# Fitting a nanobody to the helix and strands of Kkor_0335

How does one binder cover exposed aromatic and methionine side chains while also satisfying the charges around them? That is the problem posed by this site on the UPF0250 protein Kkor_0335 from Kangiellaceae, where a helix lies beside a stretch of strand. Burying greasy surface usually pays, but a polar group stripped of its water needs a new partner.

Every effect on binding described here is estimated from modelled structures, and none has been tested by experiment.

The target sequence: MTQNYDRDELWQFPCEICFKVMAVNRDGIDMEVAEVVNRHAPNDYSPASKLSRDGNYVSLSFMVVVETKEQVDAMYREVFTVEGVKMTL

The starting nanobody: EVQLVESGGGLVQPGGSLRLSCAASGFTDDFLASSWVRQAPGKGLEWVATIRYESGKIDYVDSVKGRFTISRDNAKKSLYLQMNSLRAEDTAVYYCAKLALGYNIRVYRGQGTLVTVSS

In silico complex, binder last:
Amino acid sequence: MTQNYDRDELWQFPCEICFKVMAVNRDGIDMEVAEVVNRHAPNDYSPASKLSRDGNYVSLSFMVVVETKEQVDAMYREVFTVEGVKMTL
Amino acid sequence: EVQLVESGGGLVQPGGSLRLSCAASGFTDDFLASSWVRQAPGKGLEWVATIRYESGKIDYVDSVKGRFTISRDNAKKSLYLQMNSLRAEDTAVYYCAKLALGYNIRVYRGQGTLVTVSS
Repeated sequence: MTQNYDRDELWQFPCEICFKVMAVNRDGIDMEVAEVVNRHAPNDYSPASKLSRDGNYVSLSFMVVVETKEQVDAMYREVFTVEGVKMTL
Repeated sequence: EVQLVESGGGLVQPGGSLRLSCAASGFTDDFLASSWVRQAPGKGLEWVATIRYESGKIDYVDSVKGRFTISRDNAKKSLYLQMNSLRAEDTAVYYCAKLALGYNIRVYRGQGTLVTVSS
């Protein structure tokens, strides 16, 4: 079974996105990811976190208001530079 | 219309091999990163591997290191997972996930392909 996406939808800013990452569960990972988010979308966002069953990974979720396409793209690109981030969801 | 389609799953004995493919169609932009994730019956999602396109950096979860190899073919916009020395605990539905920039949908995921490792 395949999943189809419509990529031509235009952004209407400002808008709220759900920004999710999966990362190694290490001290400070939530703070370091939050720093990236808050740098690009200036605010005091904090993640909702969920540990994997074995505790080795964490899913970090942010509900972020964004104002430009460039802001969103930069945020996704920079979060991959945080040591321990393994994918976005 | 864009699509991600996983294939290559099946039933295999322990110690066997499978090669999973994820074909992307309809995309006009390159991806920033691609990943494989899996979900065993009754379990949550587990991250398996990621390839980052700009740096070429590849990461694997510890349980598959040395057995699985992620790779890509940019011309075909395809992602692969070569799985060797398969174990019963590798049984899961495998999904590819791809990060593409540009529009409001950033992360795309296919419908999955089932891998069963059983005697």

Each step makes one or more changes to the running best nanobody and is judged against it. The binding loops are called CDR1, CDR2 and CDR3.

## CDR3 and its surroundings

Would Asp59Ser, Gly102Ser and Tyr103His together disrupt binding? Yes, predicted binding falls, and we keep the starting design. Binder position 59 loses its salt bridge to target Lys86, position 102 its backbone hydrogen bond to target Asp73, and position 103 its contact with target Arg7. The pose also shifts, and we cannot single out one cause.

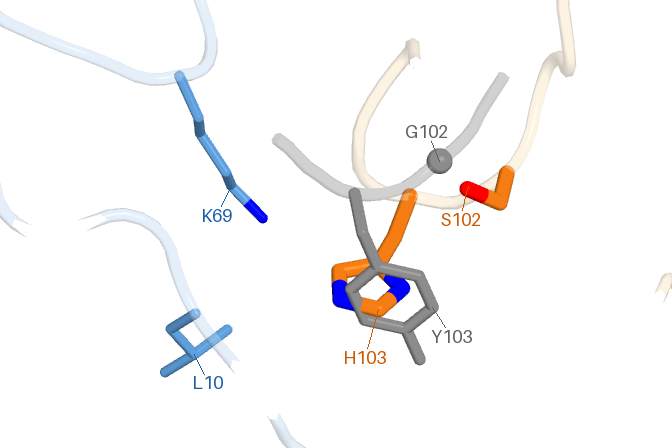
Tyr103His and Gly102Ser near target Leu10 and Lys69, with old side chains gray, new ones orange and target residues blue. Here and below, any dashes link polar atoms that lie close in one sampled model; a bond that most other predictions lack is treated as absent in the text.

How would Ile105Pro alter engagement with the target? It strengthens modelled engagement and becomes the running best. The isoleucine rests on target Tyr5, whereas proline meets the target helix at Lys69, Val72 and Asp73 and makes a backbone hydrogen bond to target Trp11. Proline's ring restricts the backbone, which may hold CDR3 in a shape that suits the helix.

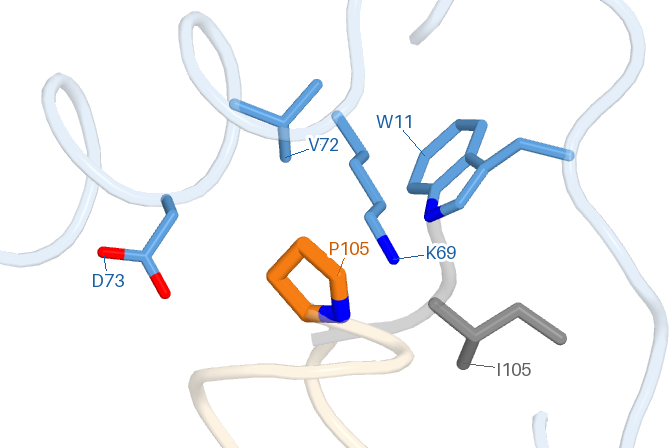
Ile105Pro with target Trp11, Lys69, Val72 and Asp73.

What does Asn104Phe do to recognition of the target? Predicted recognition looks essentially the same, so asparagine stays. Hydrogen bonds to target Asp8 and the Glu9 backbone give way to contact with target Trp11, apparently an even trade.

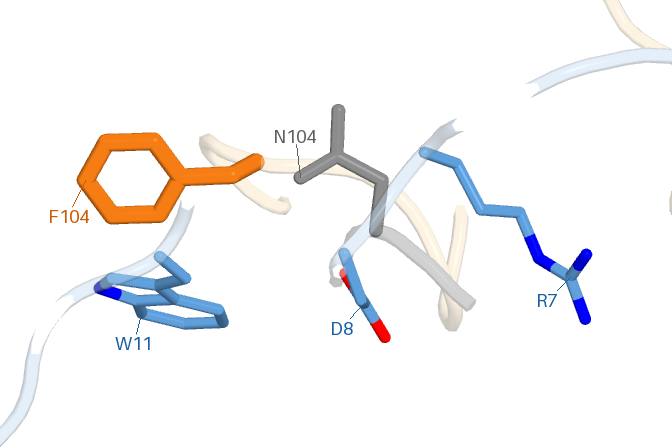
Asn104Phe with target Arg7, Asp8 and Trp11.

Would Ser55Thr, Arg106Ser and Val107Thr disrupt binding? No, they enhance predicted binding, and all three carry forward. Binder Thr107 keeps valine's contacts with target Thr88 and Leu89 and adds a hydrogen bond to the former. Binder Ser106 gives up arginine's hold on target Glu9 and Trp11, while position 55 has no steady contact either way. The gain belongs to the set.

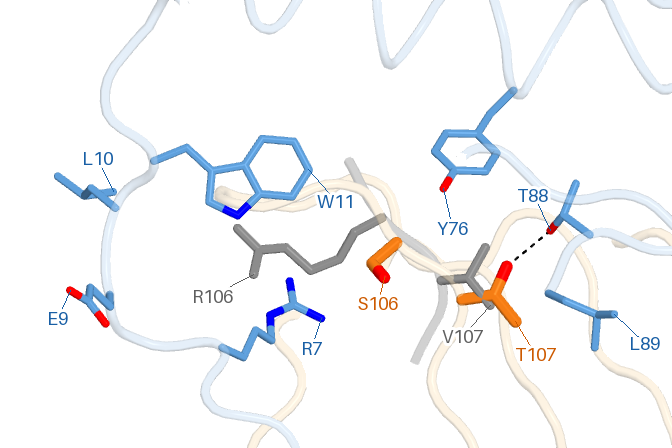
Val107Thr and Arg106Ser with target Glu9, Trp11, Thr88 and Leu89.

How would Pro105Tyr affect engagement? It greatly weakens modelled engagement. Tyrosine gains a hydrogen bond to target Asp73 but loses proline's contacts with target Trp11 and Lys69, and binder Leu101 leaves target Tyr76 and Arg77. The new bond seems a poor exchange for proline's fit.

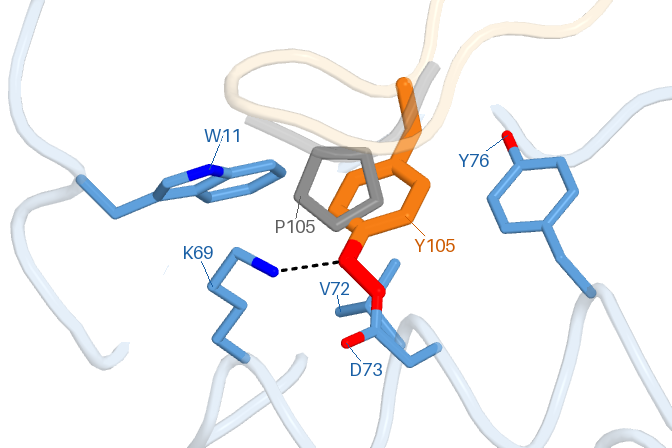
Pro105Tyr with target Trp11, Lys69, Asp73 and Tyr76.

## CDR1 and CDR3 around target Phe80 and Met87

Can we work out what Leu32Tyr does to recognition? Predicted recognition improves, giving a new running best. Leucine touches target Arg77, while tyrosine spans both it and target Phe80. The broad ring plausibly covers more of this exposed patch.

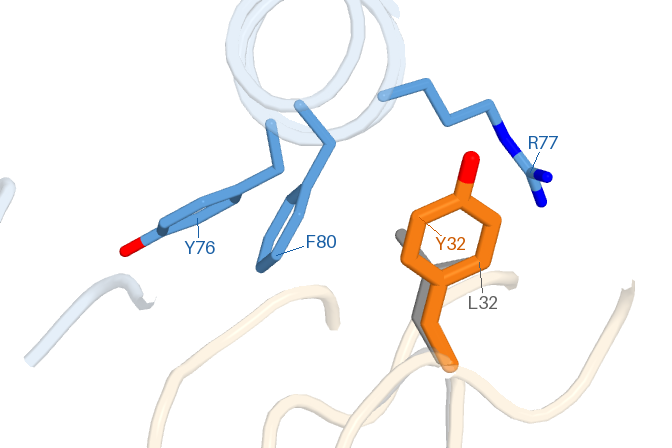
Leu32Tyr with target Tyr76, Arg77 and Phe80.

Would Tyr32Leu, Pro105Ala and Thr107Val disrupt binding? Yes, predicted binding drops sharply. Leucine still reaches target Arg77 and Phe80, but valine cannot hydrogen-bond to target Thr88, and alanine loses proline's seat on the helix. A looser CDR3 may contribute, though the changes are not separated here.

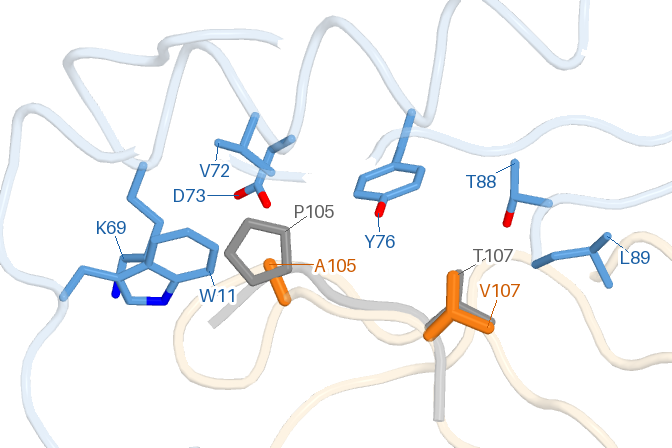
Thr107Val and Pro105Ala with target Lys69, Val72, Asp73 and Thr88.

How would engagement respond to Ser35Trp, Asn104Asp and Pro105Tyr? It becomes far weaker in the model. Tryptophan extends beyond target Met87 to Phe80 and Thr88, and the pose moves. Binder position 104 loses the hydrogen bonds it now makes to target Trp11 and Lys69, which the new tyrosine only grazes.

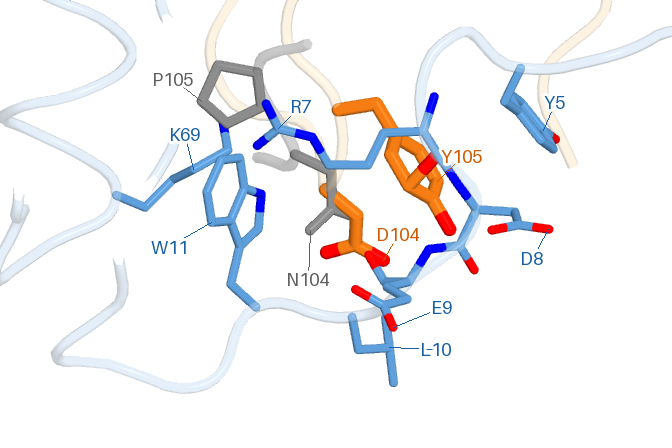
Pro105Tyr and Asn104Asp with target Asp8, Glu9, Trp11 and Lys69.

What does Ser35Tyr alone mean for recognition? Predicted recognition suffers. Serine touches just target Met87, while tyrosine adds target Phe80 and hydrogen bonds to Thr88. Yet the binder shifts, and CDR3 loses its backbone bonds to target Lys69 and Asp73. Local gains can apparently cost more elsewhere.

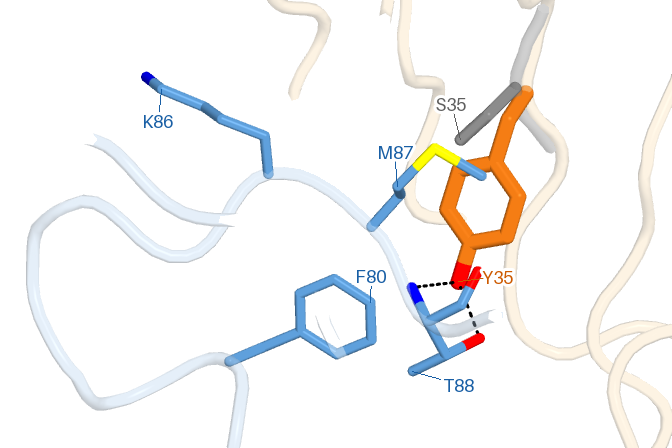
Ser35Tyr with target Phe80, Lys86, Met87 and Thr88.

## Along the target helix

Would Arg52Lys, Leu101Pro and Tyr108Val disrupt binding? Yes, the predicted loss is large, and the pose moves. Lysine keeps the charge but not arginine's hydrogen bonds to the target backbone at Phe80 and Val85, perhaps because it lacks the forked tip. Proline lets go of the helix, and valine of target Tyr5.

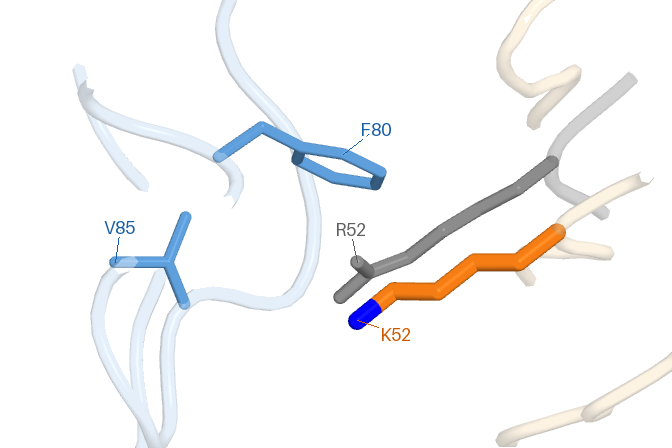
Arg52Lys with target Phe80 and Val85.

How would Leu99His, Leu101Gly and Tyr108Glu alter engagement? They weaken modelled engagement. In a shifted pose, histidine leaves target Tyr76 for Met87 and Thr88, and glycine has no side chain to lay along the helix. Glutamate trades target Tyr5 for a salt bridge to Arg7, which does not rescue the set.

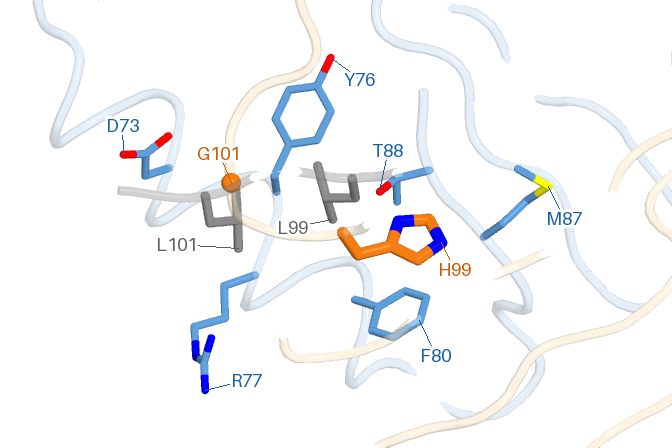
Leu99His and Leu101Gly with target Asp73, Tyr76, Phe80 and Met87.

How well is the target recognised after Leu101Ile? About equally well, by prediction, and we keep leucine. It lies against target Asp73, Tyr76 and Arg77, whereas isoleucine retains only the last, so that full set of contacts seems dispensable.

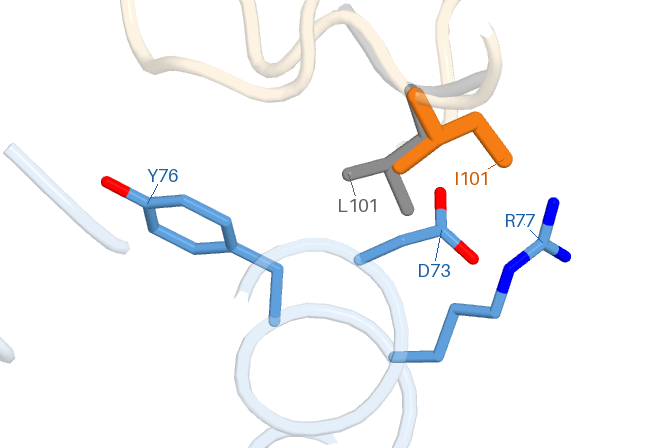
Leu101Ile with target Asp73, Tyr76 and Arg77.

Would Leu101Arg disrupt binding? Yes, predicted binding is severely disrupted. Arginine merely brushes target Asp73, and binder Gly102 loses its backbone bond to that residue. Since isoleucine is tolerated, the likely trouble is a long, positive side chain in a spot beside target Arg77 that suits a hydrocarbon.

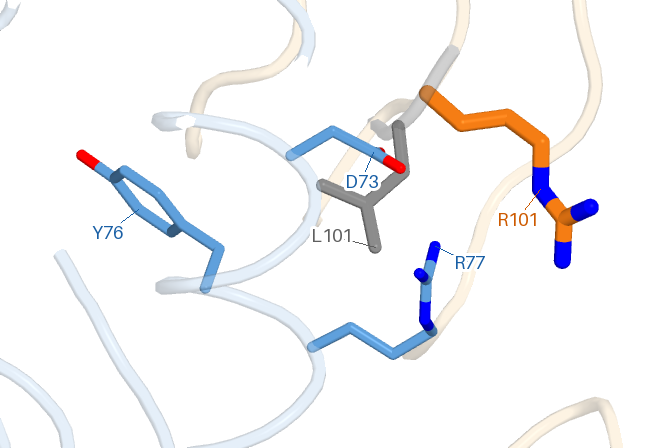
Leu101Arg with target Asp73, Tyr76 and Arg77.

What happens to engagement with Gly102Asp, Pro105Val and Tyr108Leu? Modelled engagement weakens greatly. Binder position 102 loses its bond to target Asp73, possibly through repulsion between the acids. Valine abandons the helix for target Tyr5, which binder position 108 still touches as leucine.

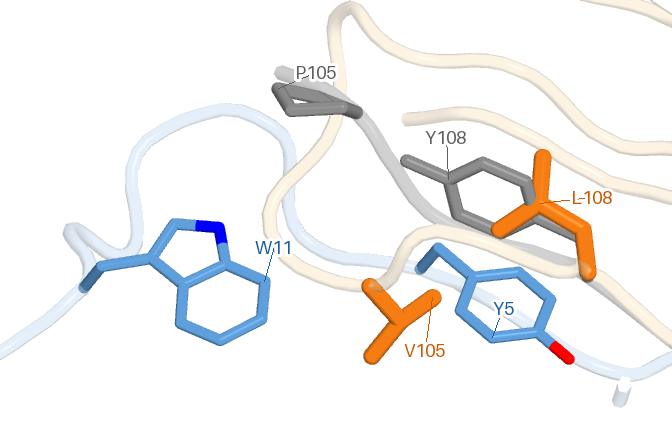
Pro105Val and Tyr108Leu with target Tyr5 and Trp11.

## The target's end strand and the flanks of CDR3

What should we expect for recognition from Thr107Val alone? It looks essentially the same in the model, and threonine stays. The similarly shaped valine loses the hydrogen bond to target Thr88 but picks up target Tyr76. That bond is therefore unlikely to explain the earlier grouped results by itself.

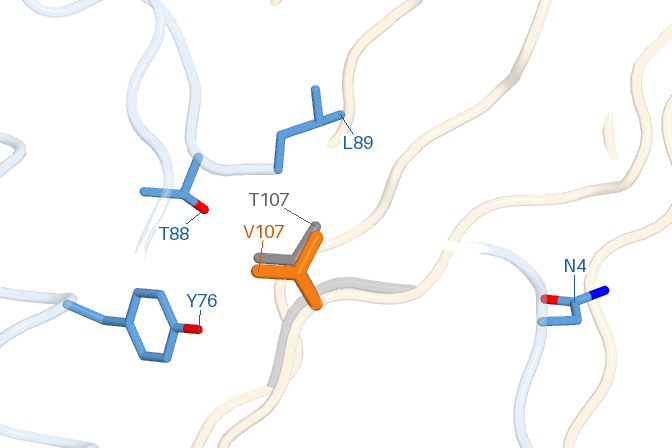
Thr107Val with target Tyr76, Thr88 and Leu89.

Would Ser35Leu, Tyr103Lys and Thr107Ala disrupt binding? Yes, predicted binding is far poorer. The original residues meet target Met87, Lys69 and Thr88 respectively, but the variant cannot be placed reliably, so contacts cannot explain the result.

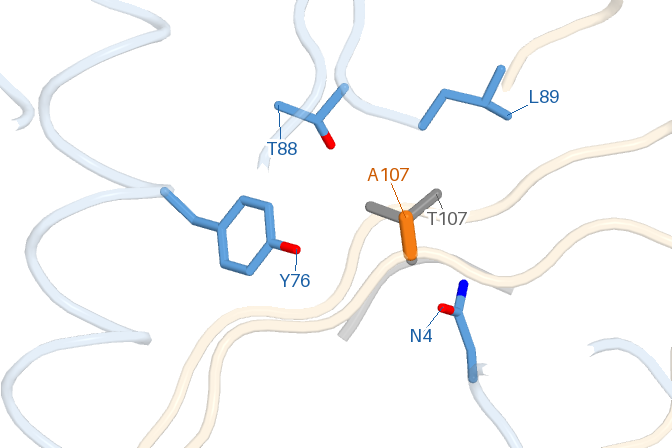
Thr107Ala, laid onto the earlier pose, with target Tyr76, Thr88 and Leu89.

How would Tyr32Leu, Tyr103Pro and Ser106Arg affect engagement? They leave modelled engagement about unchanged, and the running best stands. Leucine loses target Phe80, while proline finds target Leu10 and arginine finds target Tyr5 and Trp11. The CDR3 backbone loses its bond to target Asp73 but forms new ones to Lys69, so gains may offset losses.

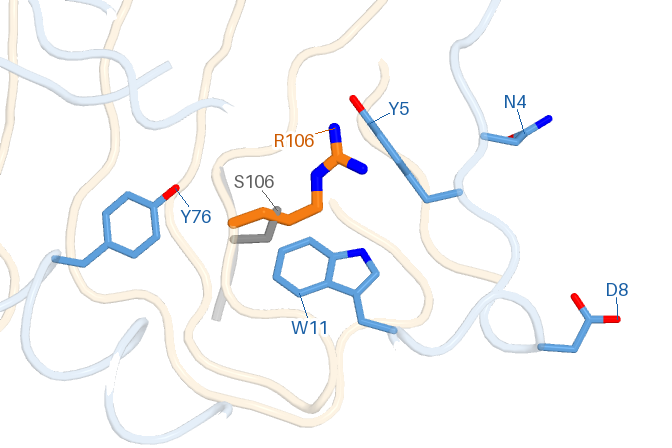
Ser106Arg with target Tyr5, Trp11 and Tyr76.

And what does Ser35Leu alone do to recognition? Predicted recognition suffers badly, with no dependable pose to inspect. This change is thus enough for a large loss without any help. Crowding against target Met87 is plausible, but the larger tyrosine does less harm, so shape or polarity probably matters too.

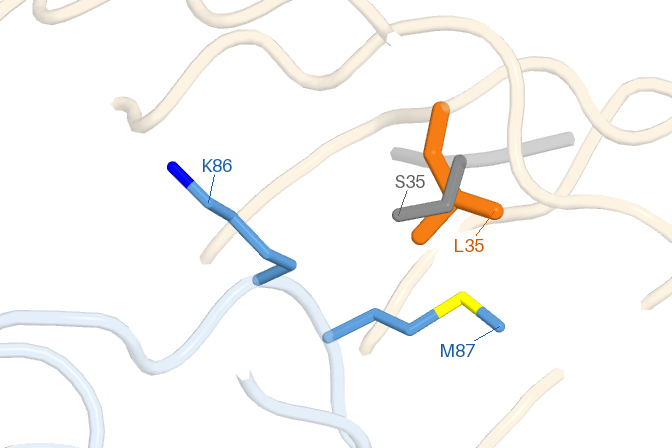
Ser35Leu with target Lys86 and Met87.

## The whole interface

The overall best carries Leu32Tyr, Ser55Thr, Ile105Pro, Arg106Ser and Val107Thr. It is predicted to bind far better than the start, with a confidently modelled interface.

Its sequence: EVQLVESGGGLVQPGGSLRLSCAASGFTDDFYASSWVRQAPGKGLEWVATIRYETGKIDYVDSVKGRFTISRDNAKKSLYLQMNSLRAEDTAVYYCAKLALGYNPSTYRGQGTLVTVSS

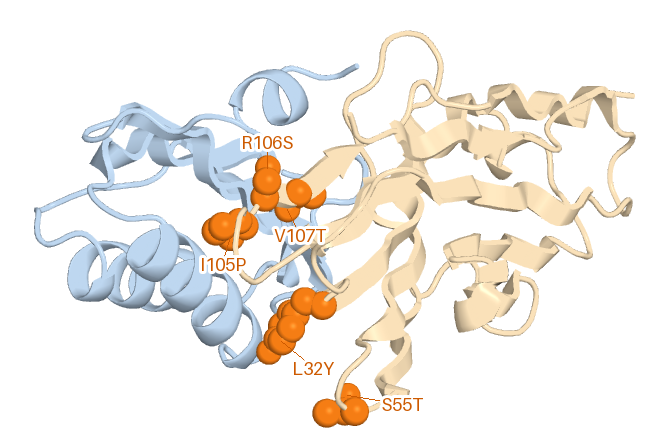
The final complex, target pale blue and binder pale orange, with side chains that differ from the start as orange spheres.

So what does this target want? Along its helix, the predictions favor proline at binder position 105, leucine or isoleucine at 101, and tyrosine at 32 to cover target Arg77 and Phe80. Beside its strand, they favor a small serine at binder position 35 and either threonine or valine at 107.

The favored design also keeps binder Arg52 bonded to the target backbone, Gly102 bonded to target Asp73, and the acids Glu54 and Asp59 paired with target Arg77 and Lys86. Binder Trp47 and Leu99 cover greasy surface, though no step isolates any of these supporting positions.

The predictions argue against leucine or tyrosine at binder position 35, arginine at 101 and tyrosine at 105. Above all, they disfavor extra contacts bought by unsettling CDR3's fit along the helix.